Substitutions in a minibinder against a bacterial thioredoxin

The target is the thiol reductase thioredoxin of Ligilactobacillus salivarius.

Target sequence: MYNYFRNYQYKKRIKKCEKLKEISIHQFKDLLNNEKKEFVLLGRPNCIYCRKYLPKIISSLEKNNISAYYLNVEEIPVEEGKEMFDKIKIEWLPSLIWIRSKNKVEILNTYSSSSAISLWLKGTLQLK

Starting binder sequence: NIDFENEKDIEELVKEVAKRFKEAGGSLKNISAVQDIVFELVPEEYEDVAKSVNKRALKLLKKQ

Backbone model:
Amino acid sequence: MYNYFRNYQYKKRIKKCEKLKEISIHQFKDLLNNEKKEFVLLGRPNCIYCRKYLPKIISSLEKNNISAYYLNVEEIPVEEGKEMFDKIKIEWLPSLIWIRSKNKVEILNTYSSSSAISLWLKGTLQLK
Amino acid sequence: NIDFENEKDIEELVKEVAKRFKEAGGSLKNISAVQDIVFELVPEEYEDVAKSVNKRALKLLKKQ
């Protein structure tokens, strides 16, 4: 089935990228609660735009030697997701974020090119 | 039949997304739930419209 192929390719790209580490919702909550200054990619295989932009995101991480976590929101129990995503105001996928504090994240505003993603990644690290 | 560059059509689309979410017995518990309805109604090439519709539908649902 076409969906199986697209989902497989997306998941394969996540696993192959040394700059991405997949985490659970529990691990993500720990990052937020401990105010860890980390990048996190929020996505899911069934999201058209997540699949579209993943290659550019990976390219930017690799070029700049910057690591990020990856959270698959489809595998999150609904109850655990609601409170957390409402708090940090995540309403759209994909979301590449930087954890600023327990209730506040910075969210990348464009995925149009790996250059734009790279500028945001580098600029965010320099200001933190 | 829908003009994805016409504000009146976009406003009706926002209302339709919110309506379908409620009819599905939906909850704002999952950030992908409204997005999935938007993907059914807005073609992939109209990404800016899809984001706008998603945001506006969530805002409408939260006013309830």

All structures and binding outcomes here are computed predictions, and none comes from an experiment.

The first mutant combines L28I and N30D in a binder loop, where Leu28 grazes target Lys82 and Asn30 grazes target Val78. It scores above the starting design and becomes the template, the best design so far, on which further substitutions are made. Ile28 has no settled contact and Asp30 still only brushes Val78, but binder Ile31 now rests against target Glu91, and binder Ser32 hydrogen-bonds to target Arg44. The benefit may be indirect, and neither substitution can be credited alone.

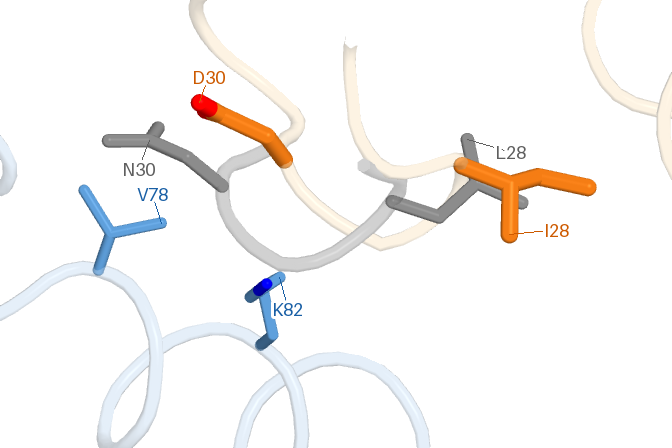
L28I and N30D with target Val78 and Lys82, showing old side chains in gray, new ones in orange and target residues in blue. In every panel, a dashed line is a polar contact in that particular model; only those that persist from model to model count as bonds in the text.

D36Y, in the binder's second helix, replaces an aspartate that forms a salt bridge with target Arg44. The modelled interaction gets much weaker. The tyrosine lies against Arg44 and hydrogen-bonds to target Asn46, but these neutral contacts apparently cannot replace the charge pair.

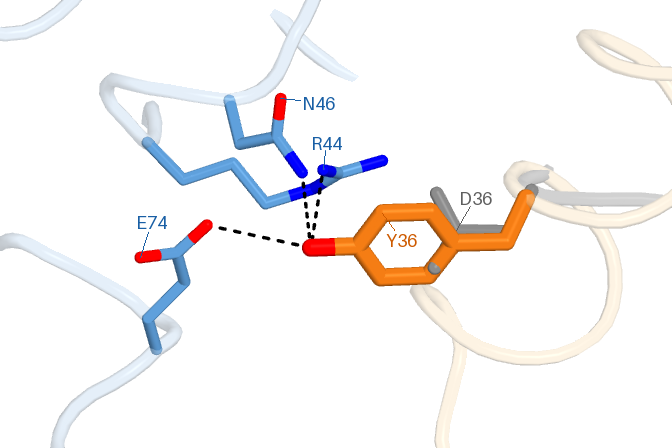
D36Y with target Arg44, Asn46 and Glu74.

D36R exchanges the same partner of target Arg44 for a basic residue. This mutant scores below the template. Arg36 hardly meets Arg44, and binder Ile31 loses its contact with target Glu91. Both replacements give up the salt bridge, which suggests that the negative charge is what matters, and Asp36 stays.

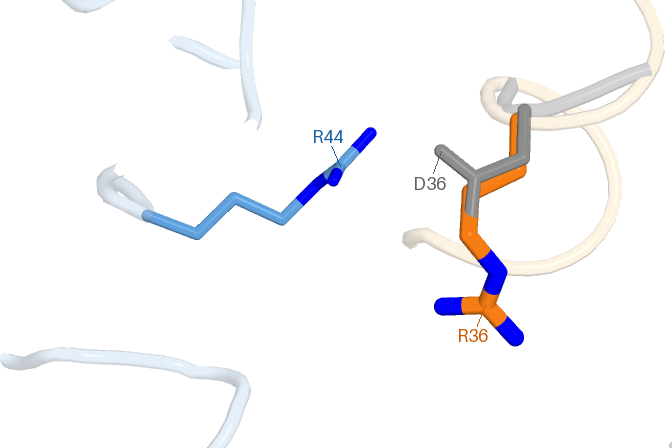
D36R with target Arg44.

K29P changes a binder loop lysine that lies against target Lys82 and forms a salt bridge with target Asp86. The predicted effect is positive, and the mutant becomes the template. Pro29 only skims Lys82, but binder Ile28 now packs against that residue, and binder Lys62 moves its salt bridge from target Glu91 to Asp86. Removing a positive charge beside Lys82 may help, particularly as Asp86 finds another partner.

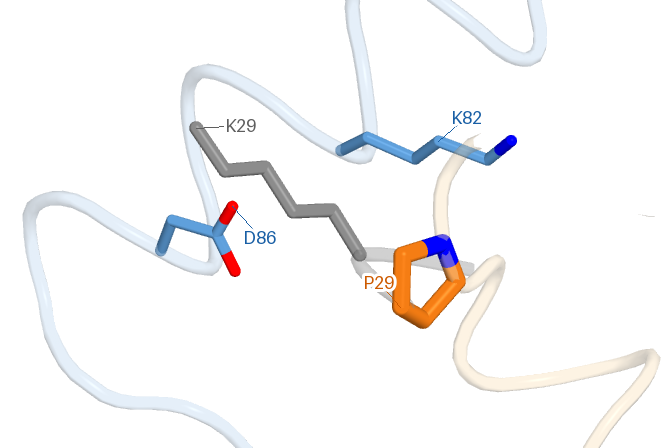
K29P with target Lys82 and Asp86.

In the binder's second helix, F39H alters a phenylalanine that sits against target Cys47, Ile48 and Tyr49. The mutant comes out behind in the prediction. Histidine keeps Ile48 and Tyr49 but loses Cys47, and the hydrogen bond from binder Gln35 to target Arg44 disappears. A smaller, more polar ring probably covers this nonpolar patch less well.

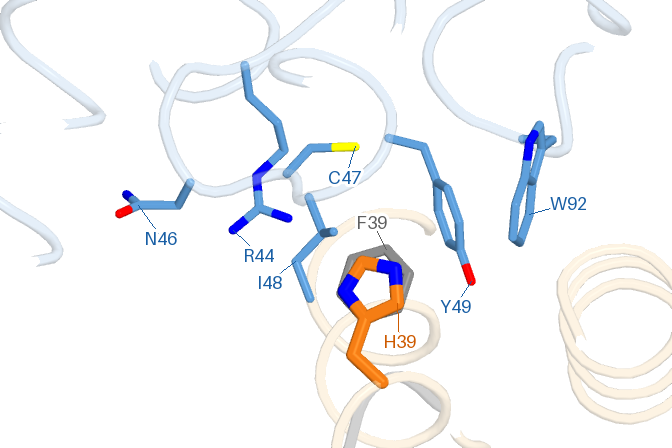
F39H with target residues including Cys47, Ile48 and Tyr49.

F39W puts a larger ring in place of the same phenylalanine on target Cys47, Ile48 and Tyr49. It scores far below the template. Tryptophan reaches target Asn46 and leaves Tyr49, while binder Gln35 again loses its bond to target Arg44. The site seems to select for shape as well as hydrophobicity, and Phe39 is kept.

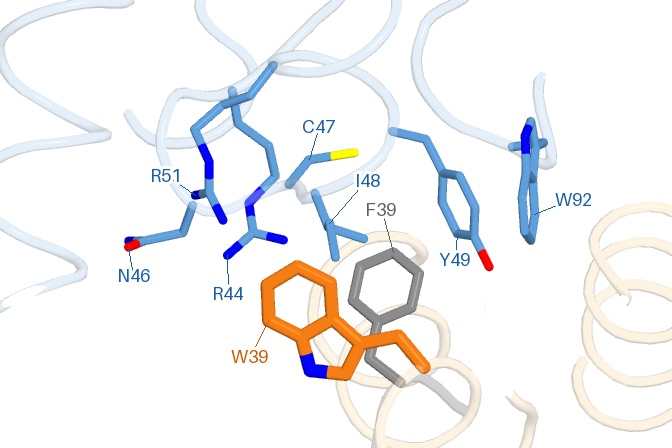
F39W with target residues including Asn46, Cys47, Ile48 and Tyr49.

L58K, in the binder's third helix, replaces a leucine that leans on target Glu91. The predicted effect is negative. Despite its complementary charge, the lysine forms no salt bridge and makes only marginal contact with Glu91. A glutamate has nonpolar carbons as well as a carboxylate, and packing against them may be worth more here than a loosely placed charge.

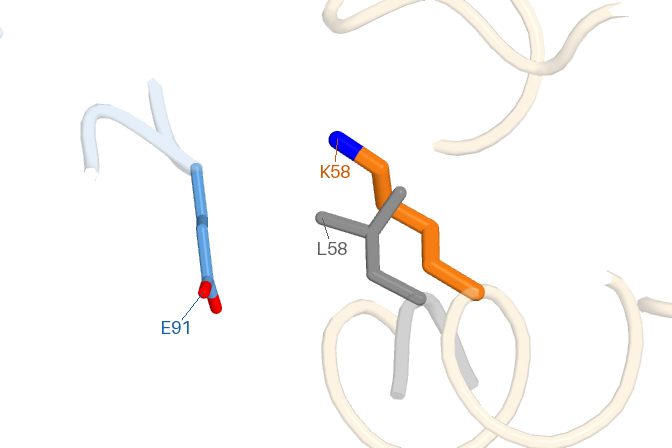
L58K with target Glu91.

The next mutant pairs S32F in the second helix with K62R in the third. Binder Ser32 touches and hydrogen-bonds to target Arg44, and binder Lys62 pairs with target Asp86. The modelled interaction gets weaker. Phe32 contacts target Arg44, Val73 and Leu93, and Arg62 bridges to both Asp86 and Glu91 of the target, yet Arg44 loses its hydrogen bonds from binder positions 32 and 35. That loss may outweigh the added contacts, although the effects of the two substitutions cannot be separated.

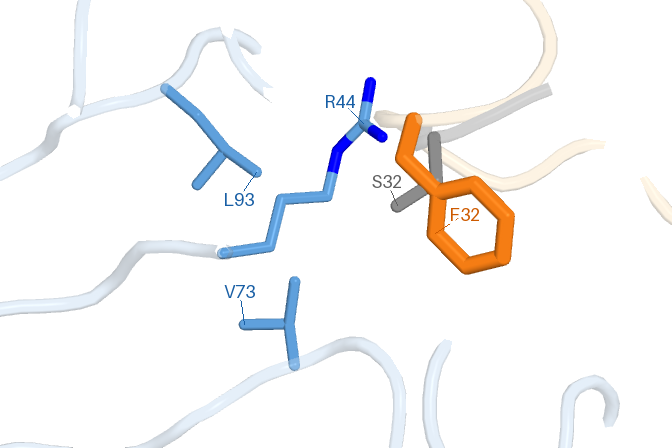
S32F with target Arg44, Val73 and Leu93.

I31L changes the branching of a second-helix residue that nestles against target Phe85, Ile90, Glu91 and Trp92. The mutant scores about level with the template, which keeps its isoleucine. Leucine contacts target Glu91 and Leu93, so a nonpolar side chain of the same size seems able to sit differently at little cost.

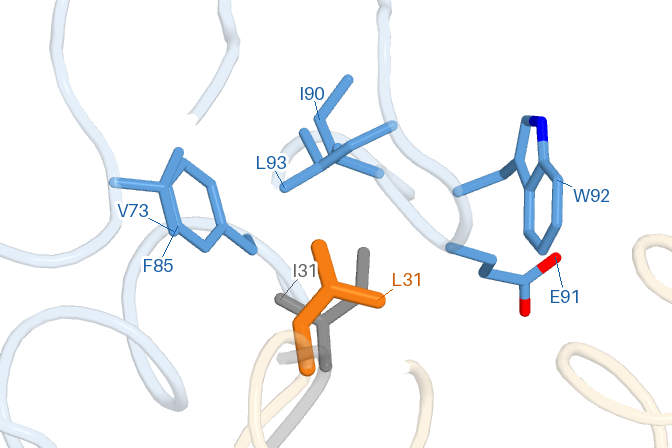
I31L with target Val73, Phe85 and Ile90 through Leu93.

F39P and K51S are made together. Binder Phe39 covers target Cys47, Ile48 and Tyr49, and Lys51, in the binder's third helix, lies along target Trp92. The pair comes out far behind in the prediction. Ser51 still touches Trp92, but Pro39 loses Cys47, and binder Glu44 loses its backbone hydrogen bond to Tyr49. Proline lacks both an aromatic ring and an amide hydrogen, so it may disturb the helix and the following loop, though the serine could share the blame.

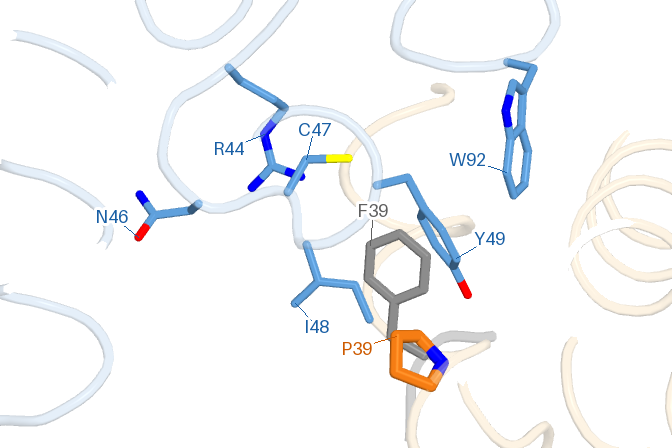
F39P with target residues including Cys47, Ile48, Tyr49 and Trp92.

Q35I replaces a second-helix glutamine that rests on target Trp92 and hydrogen-bonds to target Arg44 and the backbone of target Leu93. The predicted effect is strongly negative. Isoleucine packs against Trp92 and Leu93, but its side chain cannot form hydrogen bonds. It probably covers polar groups on the target without giving them a partner.

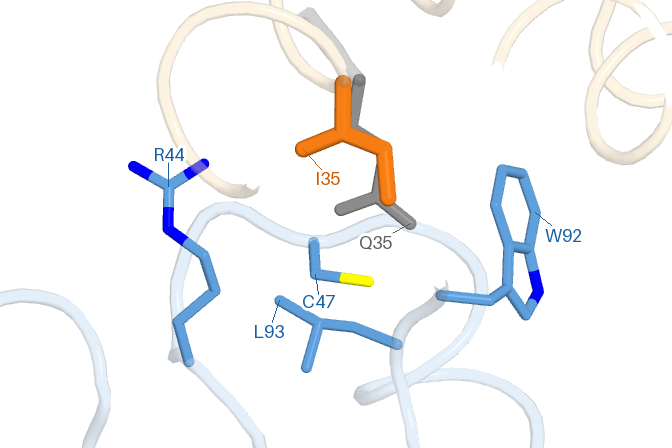
Q35I with target Arg44, Cys47, Trp92 and Leu93.

I31A shortens the binder isoleucine that contacts target Phe85, Ile90, Glu91 and Trp92. The modelled interaction becomes far weaker. Alanine still meets Ile90 and Glu91 but reaches neither aromatic residue. Since leucine is tolerated, the likely requirement is enough nonpolar bulk to fill the site.

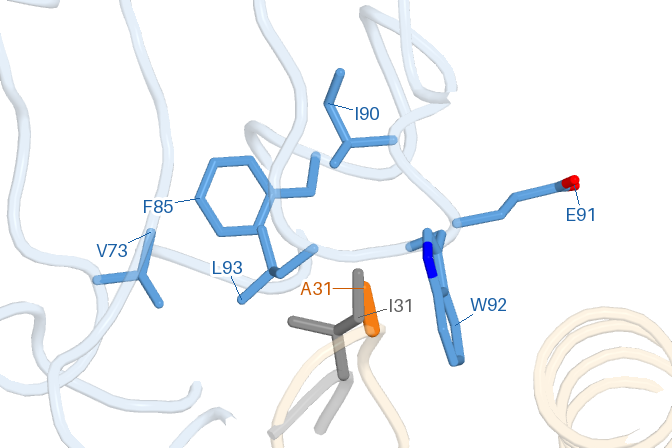
I31A with target residues including Phe85, Ile90, Glu91 and Trp92.

Q35T places a shorter polar side chain where binder Gln35 links target Arg44, Trp92 and the Leu93 backbone. This mutant scores far below the template. The prediction yields no reliable arrangement of the complex, so its contacts cannot be read. Taken with Q35I, it suggests that the position needs both the reach and the amide group of glutamine.

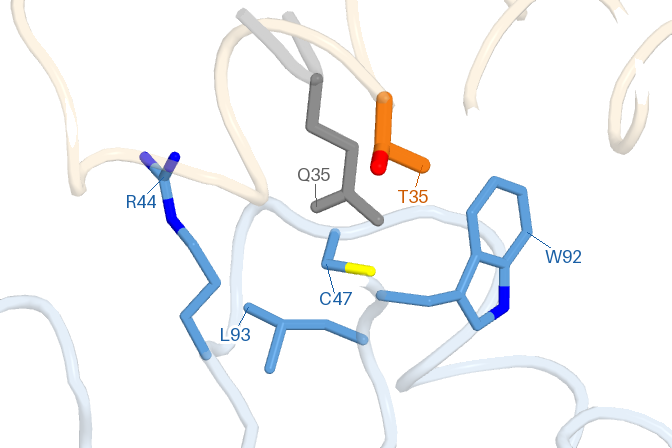
Q35T with target Arg44, Cys47, Trp92 and Leu93.

I31R brings a long, charged side chain to the place where binder Ile31 meets target Phe85 and Ile90 through Trp92. It comes out far behind in the prediction. The binder can no longer be placed on the target with confidence. A plausible cause is the cost of burying a charge in a largely nonpolar site.

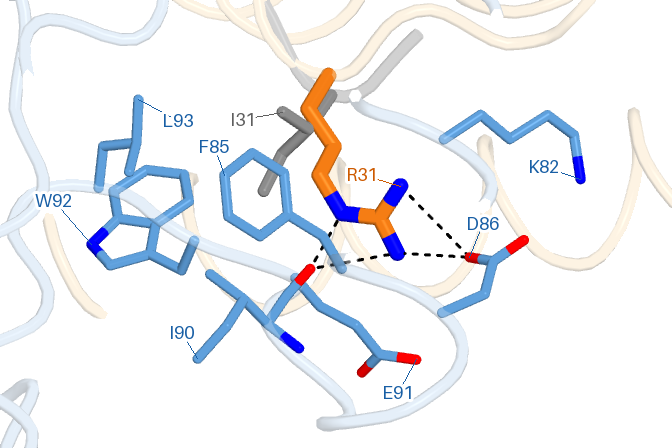
I31R with target residues including Phe85, Asp86, Ile90 and Trp92.

E44Q neutralizes a binder loop glutamate that touches target Ile48 and Tyr49 and hydrogen-bonds to the latter through its own backbone. The modelled interaction is essentially unchanged, and the template stays as it is. Glutamine preserves all these contacts, which suggests that backbone placement counts for more than charge here.

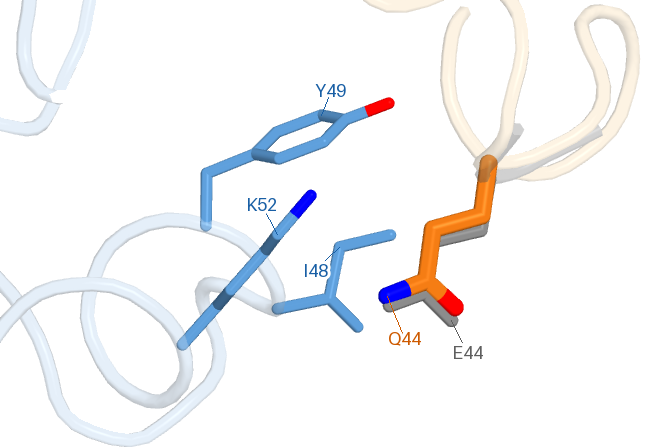
E44Q with target Ile48, Tyr49 and Lys52.

E47R and K55E reverse two charges on the binder's third helix. Glu47 packs against target Tyr49 and Tyr53, hydrogen-bonds to Tyr53 and forms a salt bridge with target Lys52, while Lys55 just brushes target Glu91. Their combined predicted effect is negative. Arg47 keeps the hydrogen bond and contacts target Tyr49 and Tyr111, but the salt bridge is gone, and Glu55 sits close to the like charge of Glu91. Either electrostatic change could be responsible.

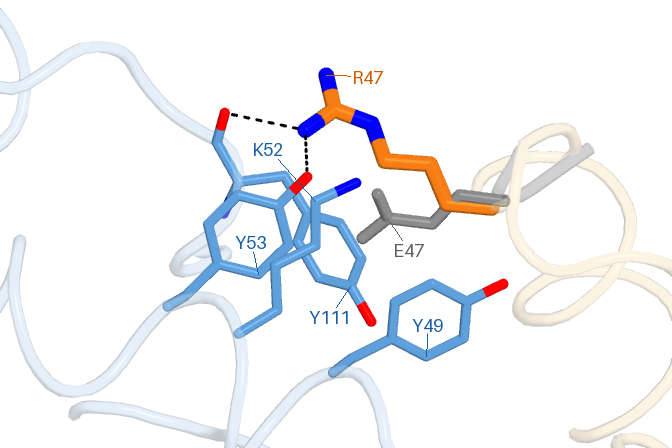
E47R with target Tyr49, Lys52, Tyr53 and Tyr111.

P29V replaces the binder loop proline that lightly touches target Lys82. The mutant comes out ahead in the prediction and is adopted as the template. Valine touches Lys82 just as lightly, and binder Ile31 loses its packing against target Ile90, Glu91 and Trp92. The contacts do not explain the gain.

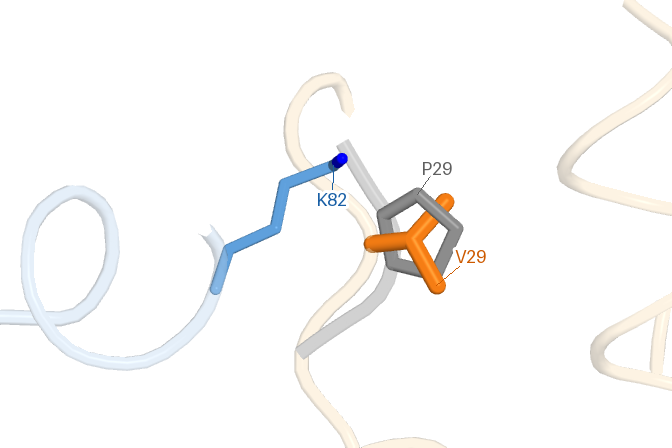
P29V with target Lys82.

E47V and K51H are combined in the third helix, where binder Glu47 lies against target Tyr49 and Tyr53 and hydrogen-bonds to the latter, and binder Lys51 rests on target Trp92. The modelled interaction gets much weaker. Both new residues reach target Tyr111, and they keep Tyr49 and Trp92 respectively, but Val47 loses Tyr53 entirely. Binder Ile28 also comes away from target Val78, Glu79 and Lys82. This mutant alone cannot show which substitution is at fault.

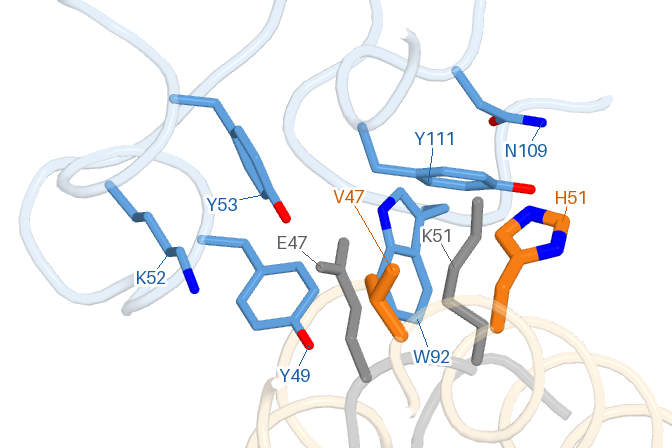
E47V and K51H with target residues including Tyr49, Tyr53, Trp92 and Tyr111.

E47V by itself replaces the glutamate on target Tyr49 and Tyr53 while leaving binder Lys51 in place. It scores far below the template. Valine retains only Tyr49, so this substitution is enough for a large loss without K51H. The hydrogen bond to Tyr53 is probably important, which fits the milder setback of the mutant with Arg47, where that bond survives.

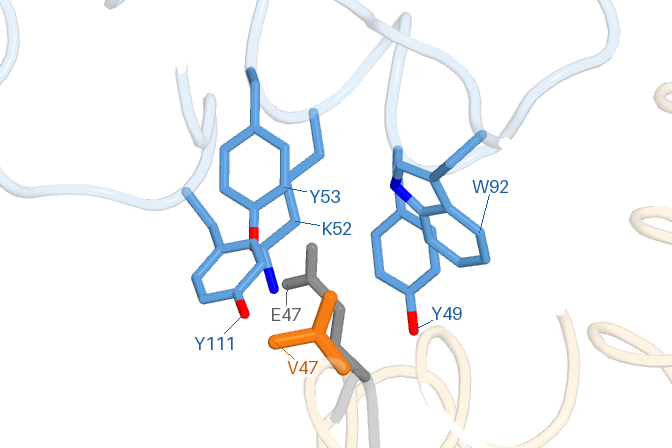
E47V with target residues including Tyr49, Lys52 and Tyr53.

The best design overall is the template produced by P29V. It differs from the start by L28I, K29V and N30D, scores far above it, and has a confidently predicted interface.

Final binder sequence: NIDFENEKDIEELVKEVAKRFKEAGGSIVDISAVQDIVFELVPEEYEDVAKSVNKRALKLLKKQ

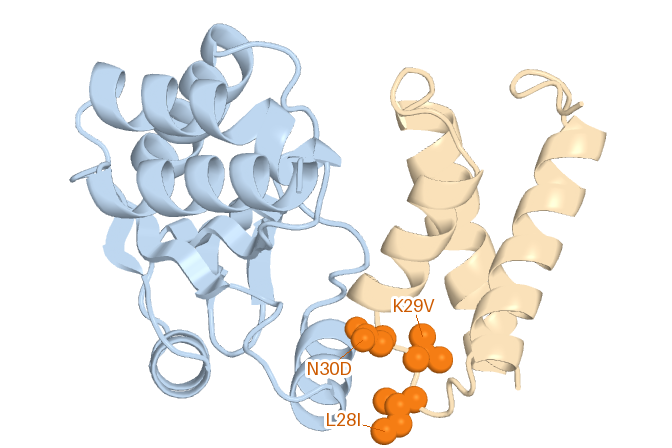
The final complex, with the target in pale blue, the binder in pale orange and the side chains that differ from the start as orange spheres.

The predictions favor a binder whose second helix combines fitted nonpolar side chains with specific polar ones. Position 31 calls for isoleucine or leucine near target Phe85 and Leu93, and position 39 for phenylalanine over target Cys47, Ile48 and Tyr49. Between them, binder Ser32, Gln35 and Asp36 engage target Arg44 through hydrogen bonds and a salt bridge, with Gln35 also bonding to the target backbone at Leu93.

Further along the binder, position 44 accepts glutamate or glutamine, its backbone bonding to target Tyr49. The third helix does best with Glu47 bonded to target Tyr53 and Leu58 against target Glu91. Binder Lys51 and Asn54 rest on target Trp92, and binder Lys62 pairs with target Asp86, though none of these is tested alone. All the predicted gains come from the binder loop at positions 28 to 30, where isoleucine, valine and aspartate lie beside the target helix bearing Val78 and Lys82.

The predictions disfavor a tiny or positively charged residue at binder position 31, histidine or tryptophan at 39, and lysine at 29 or 58. They also weigh heavily against trading the polar bonds of binder Gln35, Asp36 or Glu47 for nonpolar packing.